# Mutating an antibody Fv against a Chitinophaga helix-turn-helix protein

The target is a helix-turn-helix protein from Chitinophaga: MKKEKDKPNTLFNLHEVYSKMASIFREKVCEDCNWSQPTFYRKMRTKVPINRREKGRDYLSLAEERRIIEIKDEMNDTFVKTLDRCCR

Starting heavy (HC) and light (LC) variable domains, each numbered sequentially: VH: EVQLQQSGAELVRAGSSVKMSCKASGYLFFLHSINWVKQRPGQGLEWIGYINDNFGLLKYNEKFKGKTTLTVDKSSSTAYMQLRSLTSEDSAVYFCAREENNPLGRWLDYWGQGTTLTVSS VL: DIQMTQTTSSLSASLGDRVTISCRASQDLEGYVNWYQQKPDGTVKLLIYYASNLQSGVPSRFSGSGSGTDYSLTISNLEQEDIATYFCQQDYNQPLTFGGGTKLEIK

Every structure and outcome here is predicted by computation, with nothing measured in a laboratory.

## 1. HC Phe30→Arg/Phe55→Leu

Problem: HC Phe30 rests against target Val17 and Thr82. HC Phe55 lies against target Ile24 and Thr78, and its backbone hydrogen-bonds to Lys28. Is the starting design, our reference, improved by Phe30→Arg/Phe55→Leu?

Solution: It appears not; predicted binding worsens greatly, and the mutant cannot be placed reliably on the target. Arginine may be unwelcome near target Arg85, or leucine may underfill its site, but the effects cannot be separated.

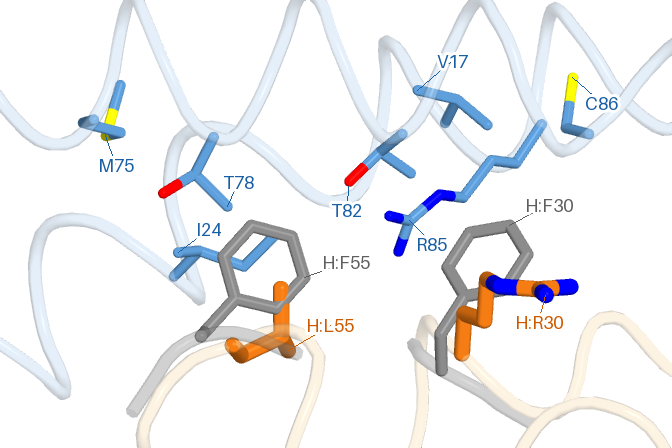
HC Phe30→Arg/Phe55→Leu, with old side chains gray, new ones orange and target residues, including Val17, Ile24, Thr78 and Thr82, blue. In every panel, a dashed line is a polar contact in that particular model; the text follows the consensus of the predictions, so the two can differ.

## 2. HC Asn101→Leu

Problem: HC Asn101, in CDR-H3, touches target Ser23 and hydrogen-bonds to Arg26 and Glu27, and through its backbone to Lys20 and Ser23. Should I prioritize Asn101→Leu?

Solution: Yes; predicted binding rises, and this mutant becomes the reference. Leucine gives up the hydrogen bonds and nestles against target Ser23, Ile24 and Glu27. HC Phe30 gains contact with target Cys86 and HC Phe55 with Thr82, although HC Lys59 loses its salt bridge to Glu31. Covering this stretch of helix with a nonpolar side chain is probably worth more than hydrogen bonds that water could also supply.

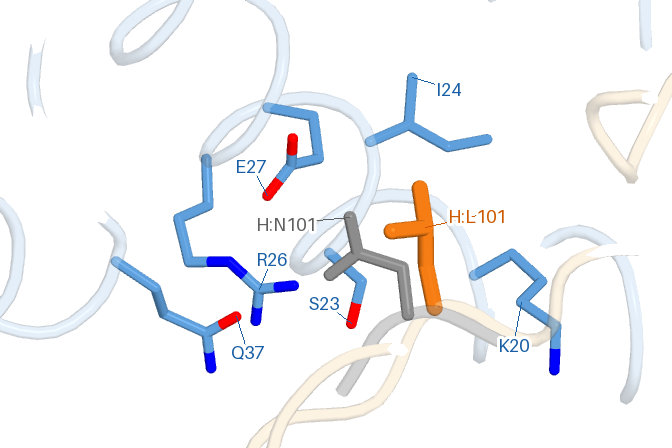
HC Asn101→Leu beside target Ser23, Ile24, Arg26 and Glu27.

## 3. HC Phe30→Leu

Problem: HC Phe30, in CDR-H1, now touches target Thr82, Arg85 and Cys86. Is Phe30→Leu an improvement over the reference?

Solution: No, it is predicted to be on par, so phenylalanine stays. Leucine reaches only target Arg85, and HC Leu31 loses contact with Lys20. The ring's extra reach apparently adds little.

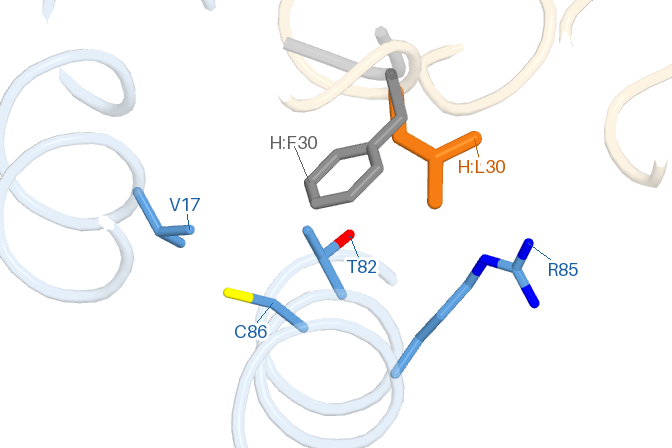
HC Phe30→Leu near target Thr82, Arg85 and Cys86.

## 4. HC Pro103→His/Gly105→His

Problem: In CDR-H3, the backbone of HC Pro103 hydrogen-bonds to target Gln37 and Tyr41, while HC Gly105 grazes Arg26 and Gln37. Does Pro103→His/Gly105→His weaken or strengthen the association?

Solution: It weakens the modelled association greatly and is dropped. The HC His103 backbone bonds to target Ser23, Arg26 and Tyr41, while HC His105 remains marginal. HC Glu99 also comes close to the like-charged target Glu27. Proline restricts a backbone and glycine permits unusual turns, so replacing both may distort the loop despite the new bonds.

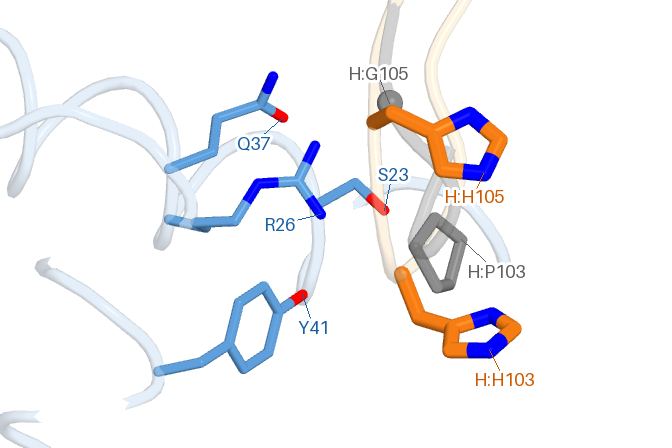
HC Pro103→His/Gly105→His with target Ser23, Arg26, Gln37 and Tyr41.

## 5. HC Leu104→Gln

Problem: HC Leu104, also in CDR-H3, only brushes target Gln37. What does Leu104→Gln do to affinity?

Solution: It leaves predicted affinity alone, and the reference stands. Glutamine is just as loosely engaged, suggesting that polarity matters little here.

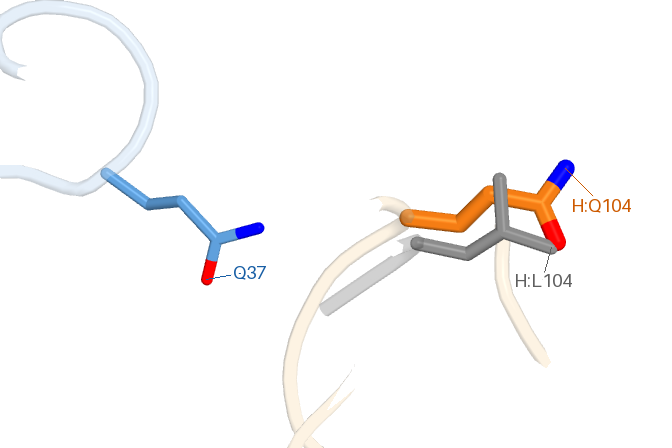
HC Leu104→Gln beside target Gln37.

## 6. HC Glu99→Met/LC Pro95→Ser

Problem: Neither HC Glu99 in CDR-H3 nor LC Pro95 in CDR-L3 contacts the target consistently in the reference. Is the binder improved by HC Glu99→Met/LC Pro95→Ser?

Solution: It appears so; predicted binding improves, and both mutations enter the reference. HC Met99 skims target Glu27, while LC Ser95 makes no lasting contact. The HC Gly105 backbone gains a hydrogen bond to target Arg26, and HC Arg106 settles against Glu27, though also near the like-charged Arg26. HC Pro103 loses its bond to target Gln37. Removing a negative charge near Glu27 may help, but serine could also be acting indirectly, so neither mutation earns sole credit.

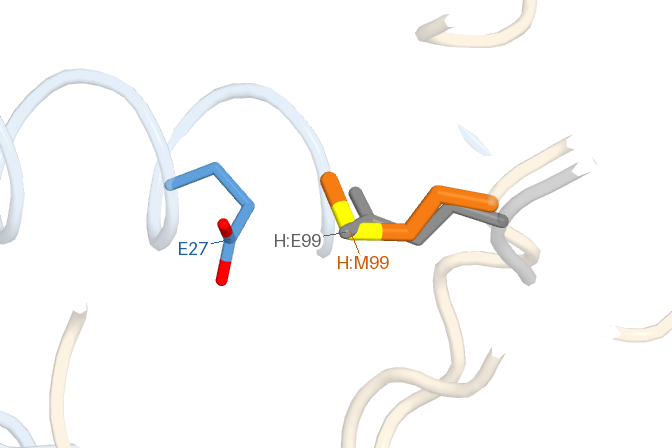
HC Glu99→Met near target Glu27.

## 7. HC Phe30→Leu in the updated reference

Problem: HC Phe30 now leans only on target Thr82. Should I prioritize Phe30→Leu in this background?

Solution: There is no particular reason to; predicted binding is unchanged, and phenylalanine stays. Leucine again touches target Arg85, and HC Leu31 again loses Lys20. Either hydrophobic side chain seems adequate.

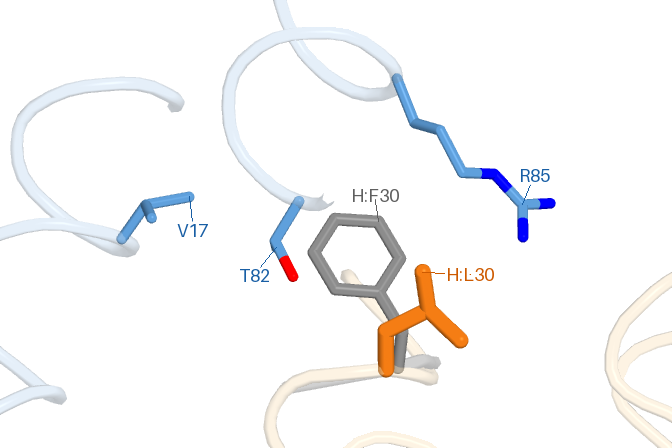
HC Phe30→Leu with target Val17, Thr82 and Arg85.

## 8. HC Asn54→Val/Gly56→Ala

Problem: In CDR-H2, HC Asn54 hydrogen-bonds to target Thr82 and Arg85, and HC Gly56 sits at the fringe of Lys28 and Glu31. Is Asn54→Val/Gly56→Ala an improvement over the reference?

Solution: No, it is on par in the prediction and is not kept. Valine cannot make asparagine's side-chain bonds, and alanine stays peripheral. HC Lys74 is no longer close to the like-charged target Arg85. Either the lost bonds are worth little or reduced repulsion offsets them.

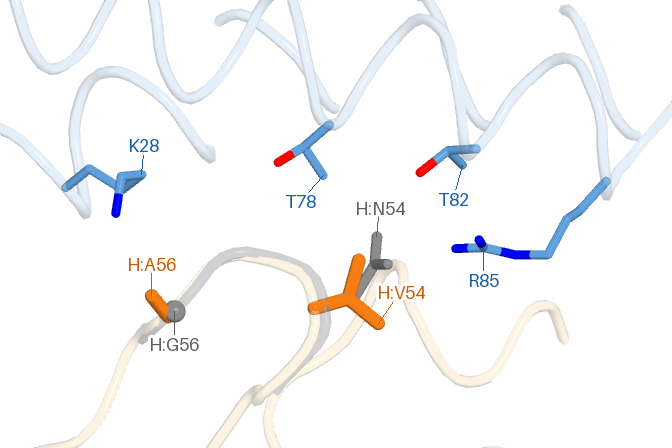
HC Asn54→Val/Gly56→Ala with target Lys28, Thr78, Thr82 and Arg85.

## 9. LC Gln94→Arg

Problem: LC Gln94, in CDR-L3, lies against target Cys30 and Glu31. Does Gln94→Arg weaken or strengthen the association?

Solution: It is predicted to do neither, so glutamine stays. Arginine keeps target Cys30 and forms a salt bridge with Glu27. That glutamate already pairs with HC Arg106, so another positive partner may add little.

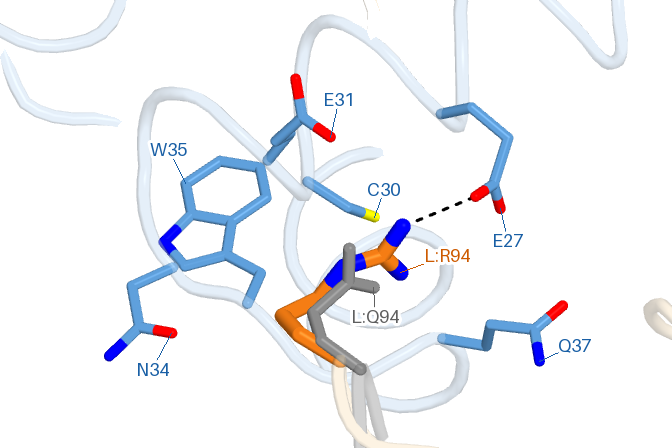
LC Gln94→Arg near target Glu27, Cys30 and Glu31.

## 10. LC Glu30→Asp

Problem: LC Glu30, in CDR-L1, rests on target Pro38. What does Glu30→Asp do to affinity?

Solution: Computed affinity holds steady, as does the reference. The shorter aspartate keeps the charge but scarcely reaches target Pro38, so that contact seems minor.

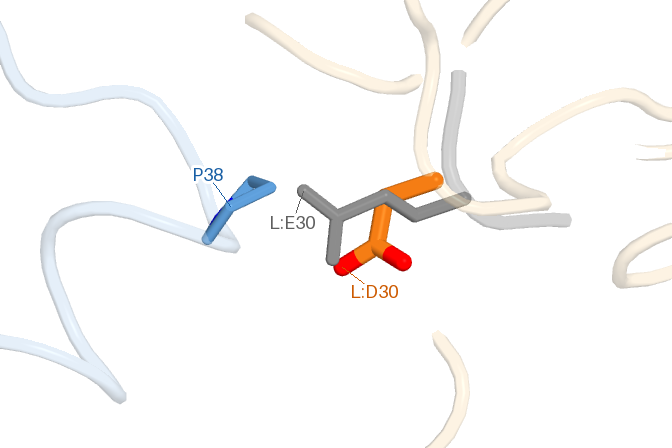
LC Glu30→Asp beside target Pro38.

## 11. HC Leu58→Arg/LC Glu30→Asn

Problem: The backbone of HC Leu58, in CDR-H2, hydrogen-bonds to target Glu31, and LC Glu30 touches Pro38. Is the binder improved by HC Leu58→Arg/LC Glu30→Asn?

Solution: It appears not; predicted binding hardly changes, and neither mutation is kept. HC Arg58 retains the bond, which needs no particular side chain, and LC Asn30 only grazes target Pro38. The charge at LC position 30 looks dispensable too.

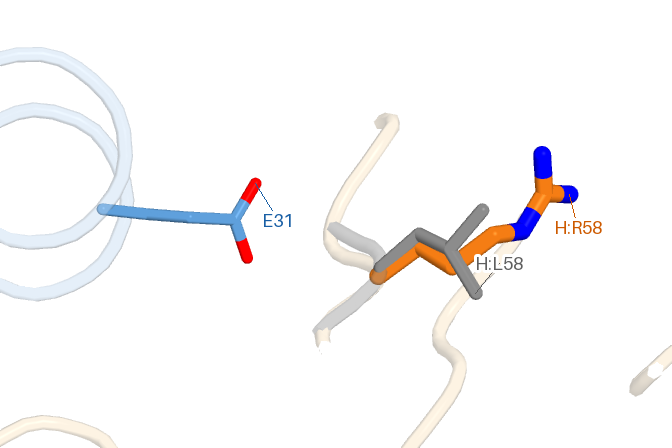
HC Leu58→Arg beside target Glu31.

## 12. HC Leu57→Lys/LC Asn93→Lys

Problem: HC Leu57, in CDR-H2, lies across target Glu27 and Lys28, and LC Asn93, in CDR-L3, touches Ser36. Should I prioritize HC Leu57→Lys/LC Asn93→Lys?

Solution: No; predicted binding falls sharply, and the reference stands. Neither lysine holds a steady contact. LC Gln94 gains a hydrogen bond to target Glu27, but backbone bonds vanish from HC Phe55 to Lys28, HC Leu58 to Glu31 and HC Gly105 to Arg26. Leucine suits the nonpolar stems of charged residues, whereas lysine may be repelled by target Lys28 and unseat the loop. The LC mutation could also be responsible.

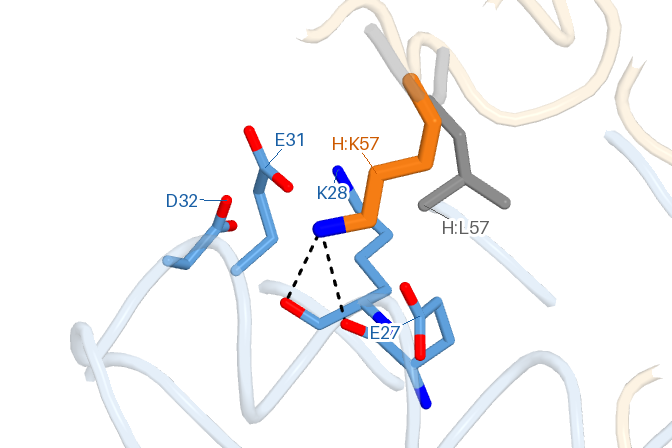
HC Leu57→Lys with target Glu27, Lys28, Glu31 and Asp32.

## 13. HC Lys59→Asn/LC Asp91→Gln

Problem: HC Lys59, in CDR-H2, brushes target Glu31 and Asn34. LC Asp91, in CDR-L3, hydrogen-bonds to target Gln37 through both backbone and side chain. Is HC Lys59→Asn/LC Asp91→Gln an improvement over the reference?

Solution: No, the prediction puts it on par, and it is set aside. HC Asn59 disengages, LC Gln91 merely skims target Gln37, and HC Tyr50 loses its bond to Glu31. The backbone bond to target Lys28 passes from HC Phe55 to HC Gly56. The contacts do not explain why the losses cost so little.

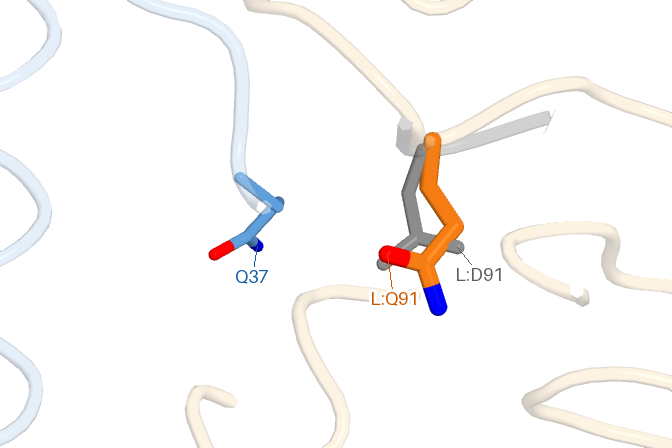
LC Asp91→Gln beside target Gln37.

## 14. HC Gly56→Lys/LC Tyr32→Gln

Problem: HC Gly56 borders target Lys28 and Glu31, while LC Tyr32, in CDR-L1, covers Gln37 and Pro38. Does HC Gly56→Lys/LC Tyr32→Gln weaken or strengthen the association?

Solution: It does neither in the model, so the reference stands. HC Lys56 remains peripheral. LC Gln32 gives up target Pro38 but hydrogen-bonds to Gln37, which also gains backbone bonds from HC Pro103 and Leu104 while losing one from LC Asp91. These exchanges may roughly cancel.

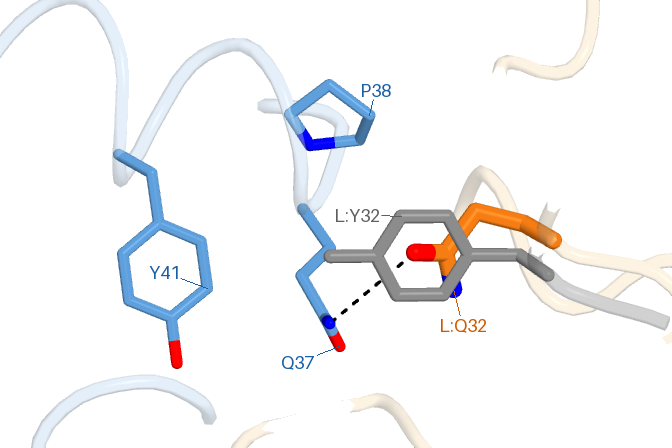
LC Tyr32→Gln with target Gln37, Pro38 and Tyr41.

## 15. HC Tyr50→Arg

Problem: HC Tyr50, in CDR-H2, hydrogen-bonds to target Glu31. What does Tyr50→Arg do to affinity?

Solution: It leaves expected affinity about where it was, so tyrosine stays. Arginine forms a salt bridge with target Glu31, and LC Gln94 gains a bond to the Trp35 backbone. The cost of stripping water from the charges may cancel their attraction.

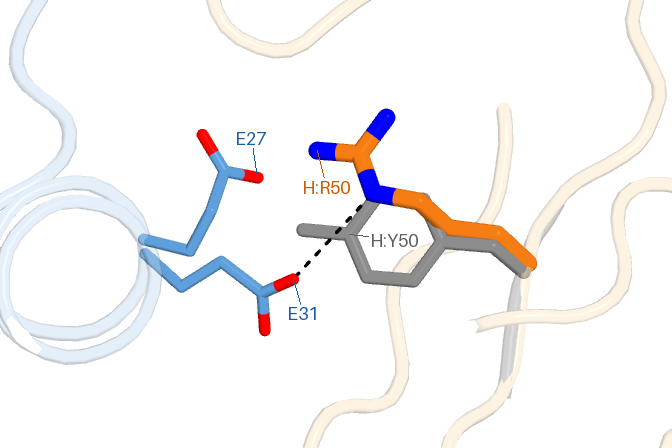
HC Tyr50→Arg near target Glu27 and Glu31.

## 16. HC Leu31→Ile/Tyr50→Trp

Problem: HC Leu31, in CDR-H1, sits against target Glu16, Val17 and Lys20, and HC Tyr50 bonds to Glu31. Is the binder improved by Leu31→Ile/Tyr50→Trp?

Solution: It appears not; predicted binding is much the same, and neither mutation is kept. Isoleucine preserves leucine's contacts, while tryptophan only grazes target Glu27 and Glu31, and HC Arg106 lies less snugly against Glu27. The bond from HC position 50 seems optional.

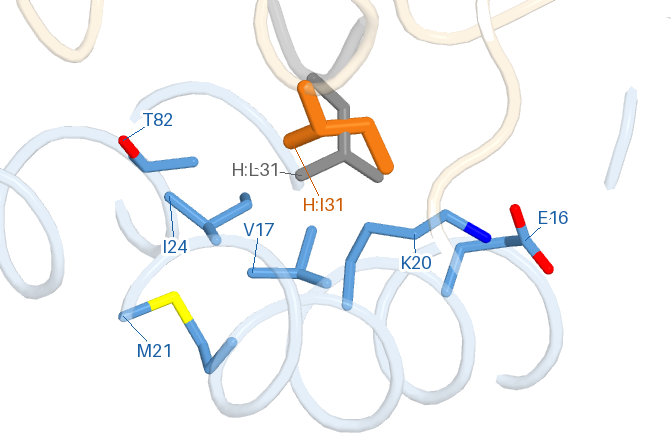
HC Leu31→Ile with target Glu16, Val17 and Lys20.

## The resulting design

The best design carries HC Glu99→Met/Asn101→Leu and LC Pro95→Ser: VH: EVQLQQSGAELVRAGSSVKMSCKASGYLFFLHSINWVKQRPGQGLEWIGYINDNFGLLKYNEKFKGKTTLTVDKSSSTAYMQLRSLTSEDSAVYFCARMELNPLGRWLDYWGQGTTLTVSS VL: DIQMTQTTSSLSASLGDRVTISCRASQDLEGYVNWYQQKPDGTVKLLIYYASNLQSGVPSRFSGSGSGTDYSLTISNLEQEDIATYFCQQDYNQSLTFGGGTKLEIK

It is predicted to bind far better than the starting design, although confidence in its interface is only moderate.

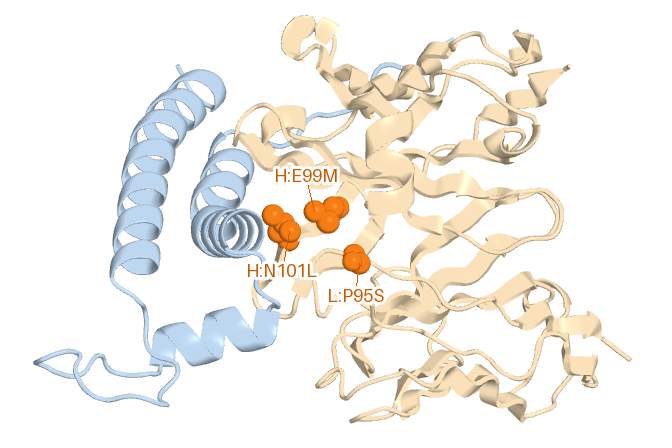
The final complex, with the target pale blue, the binder pale orange and side chains that differ from the start as orange spheres.

## What this target wants

The predictions favor nonpolar side chains against the target's helices. The clearest case is leucine at HC 101, on target Ser23, Ile24 and Glu27. HC Phe55 covers target Met21, Ile24, Thr78 and Thr82, and HC Leu57 covers Glu27 and Lys28. Both look worth keeping, though neither is tested alone. HC 30 accepts phenylalanine or leucine, and HC 31 leucine or isoleucine.

They also favor retaining HC Pro103 and Gly105, whose backbones bond to target Tyr41 and Arg26, and adopting HC Met99 together with LC Ser95. Salt bridges from HC Glu100 to target Lys20 and HC Arg106 to Glu27 persist, but their worth is untested. Light-chain contacts around target Gln37 and Pro38 tolerate several changes.

New salt bridges to target Glu27 or Glu31 bring no predicted gain. The combinations to avoid, on these predictions, are arginine at HC 30 with leucine at HC 55, histidines at HC 103 and 105, and lysines at HC 57 and LC 93.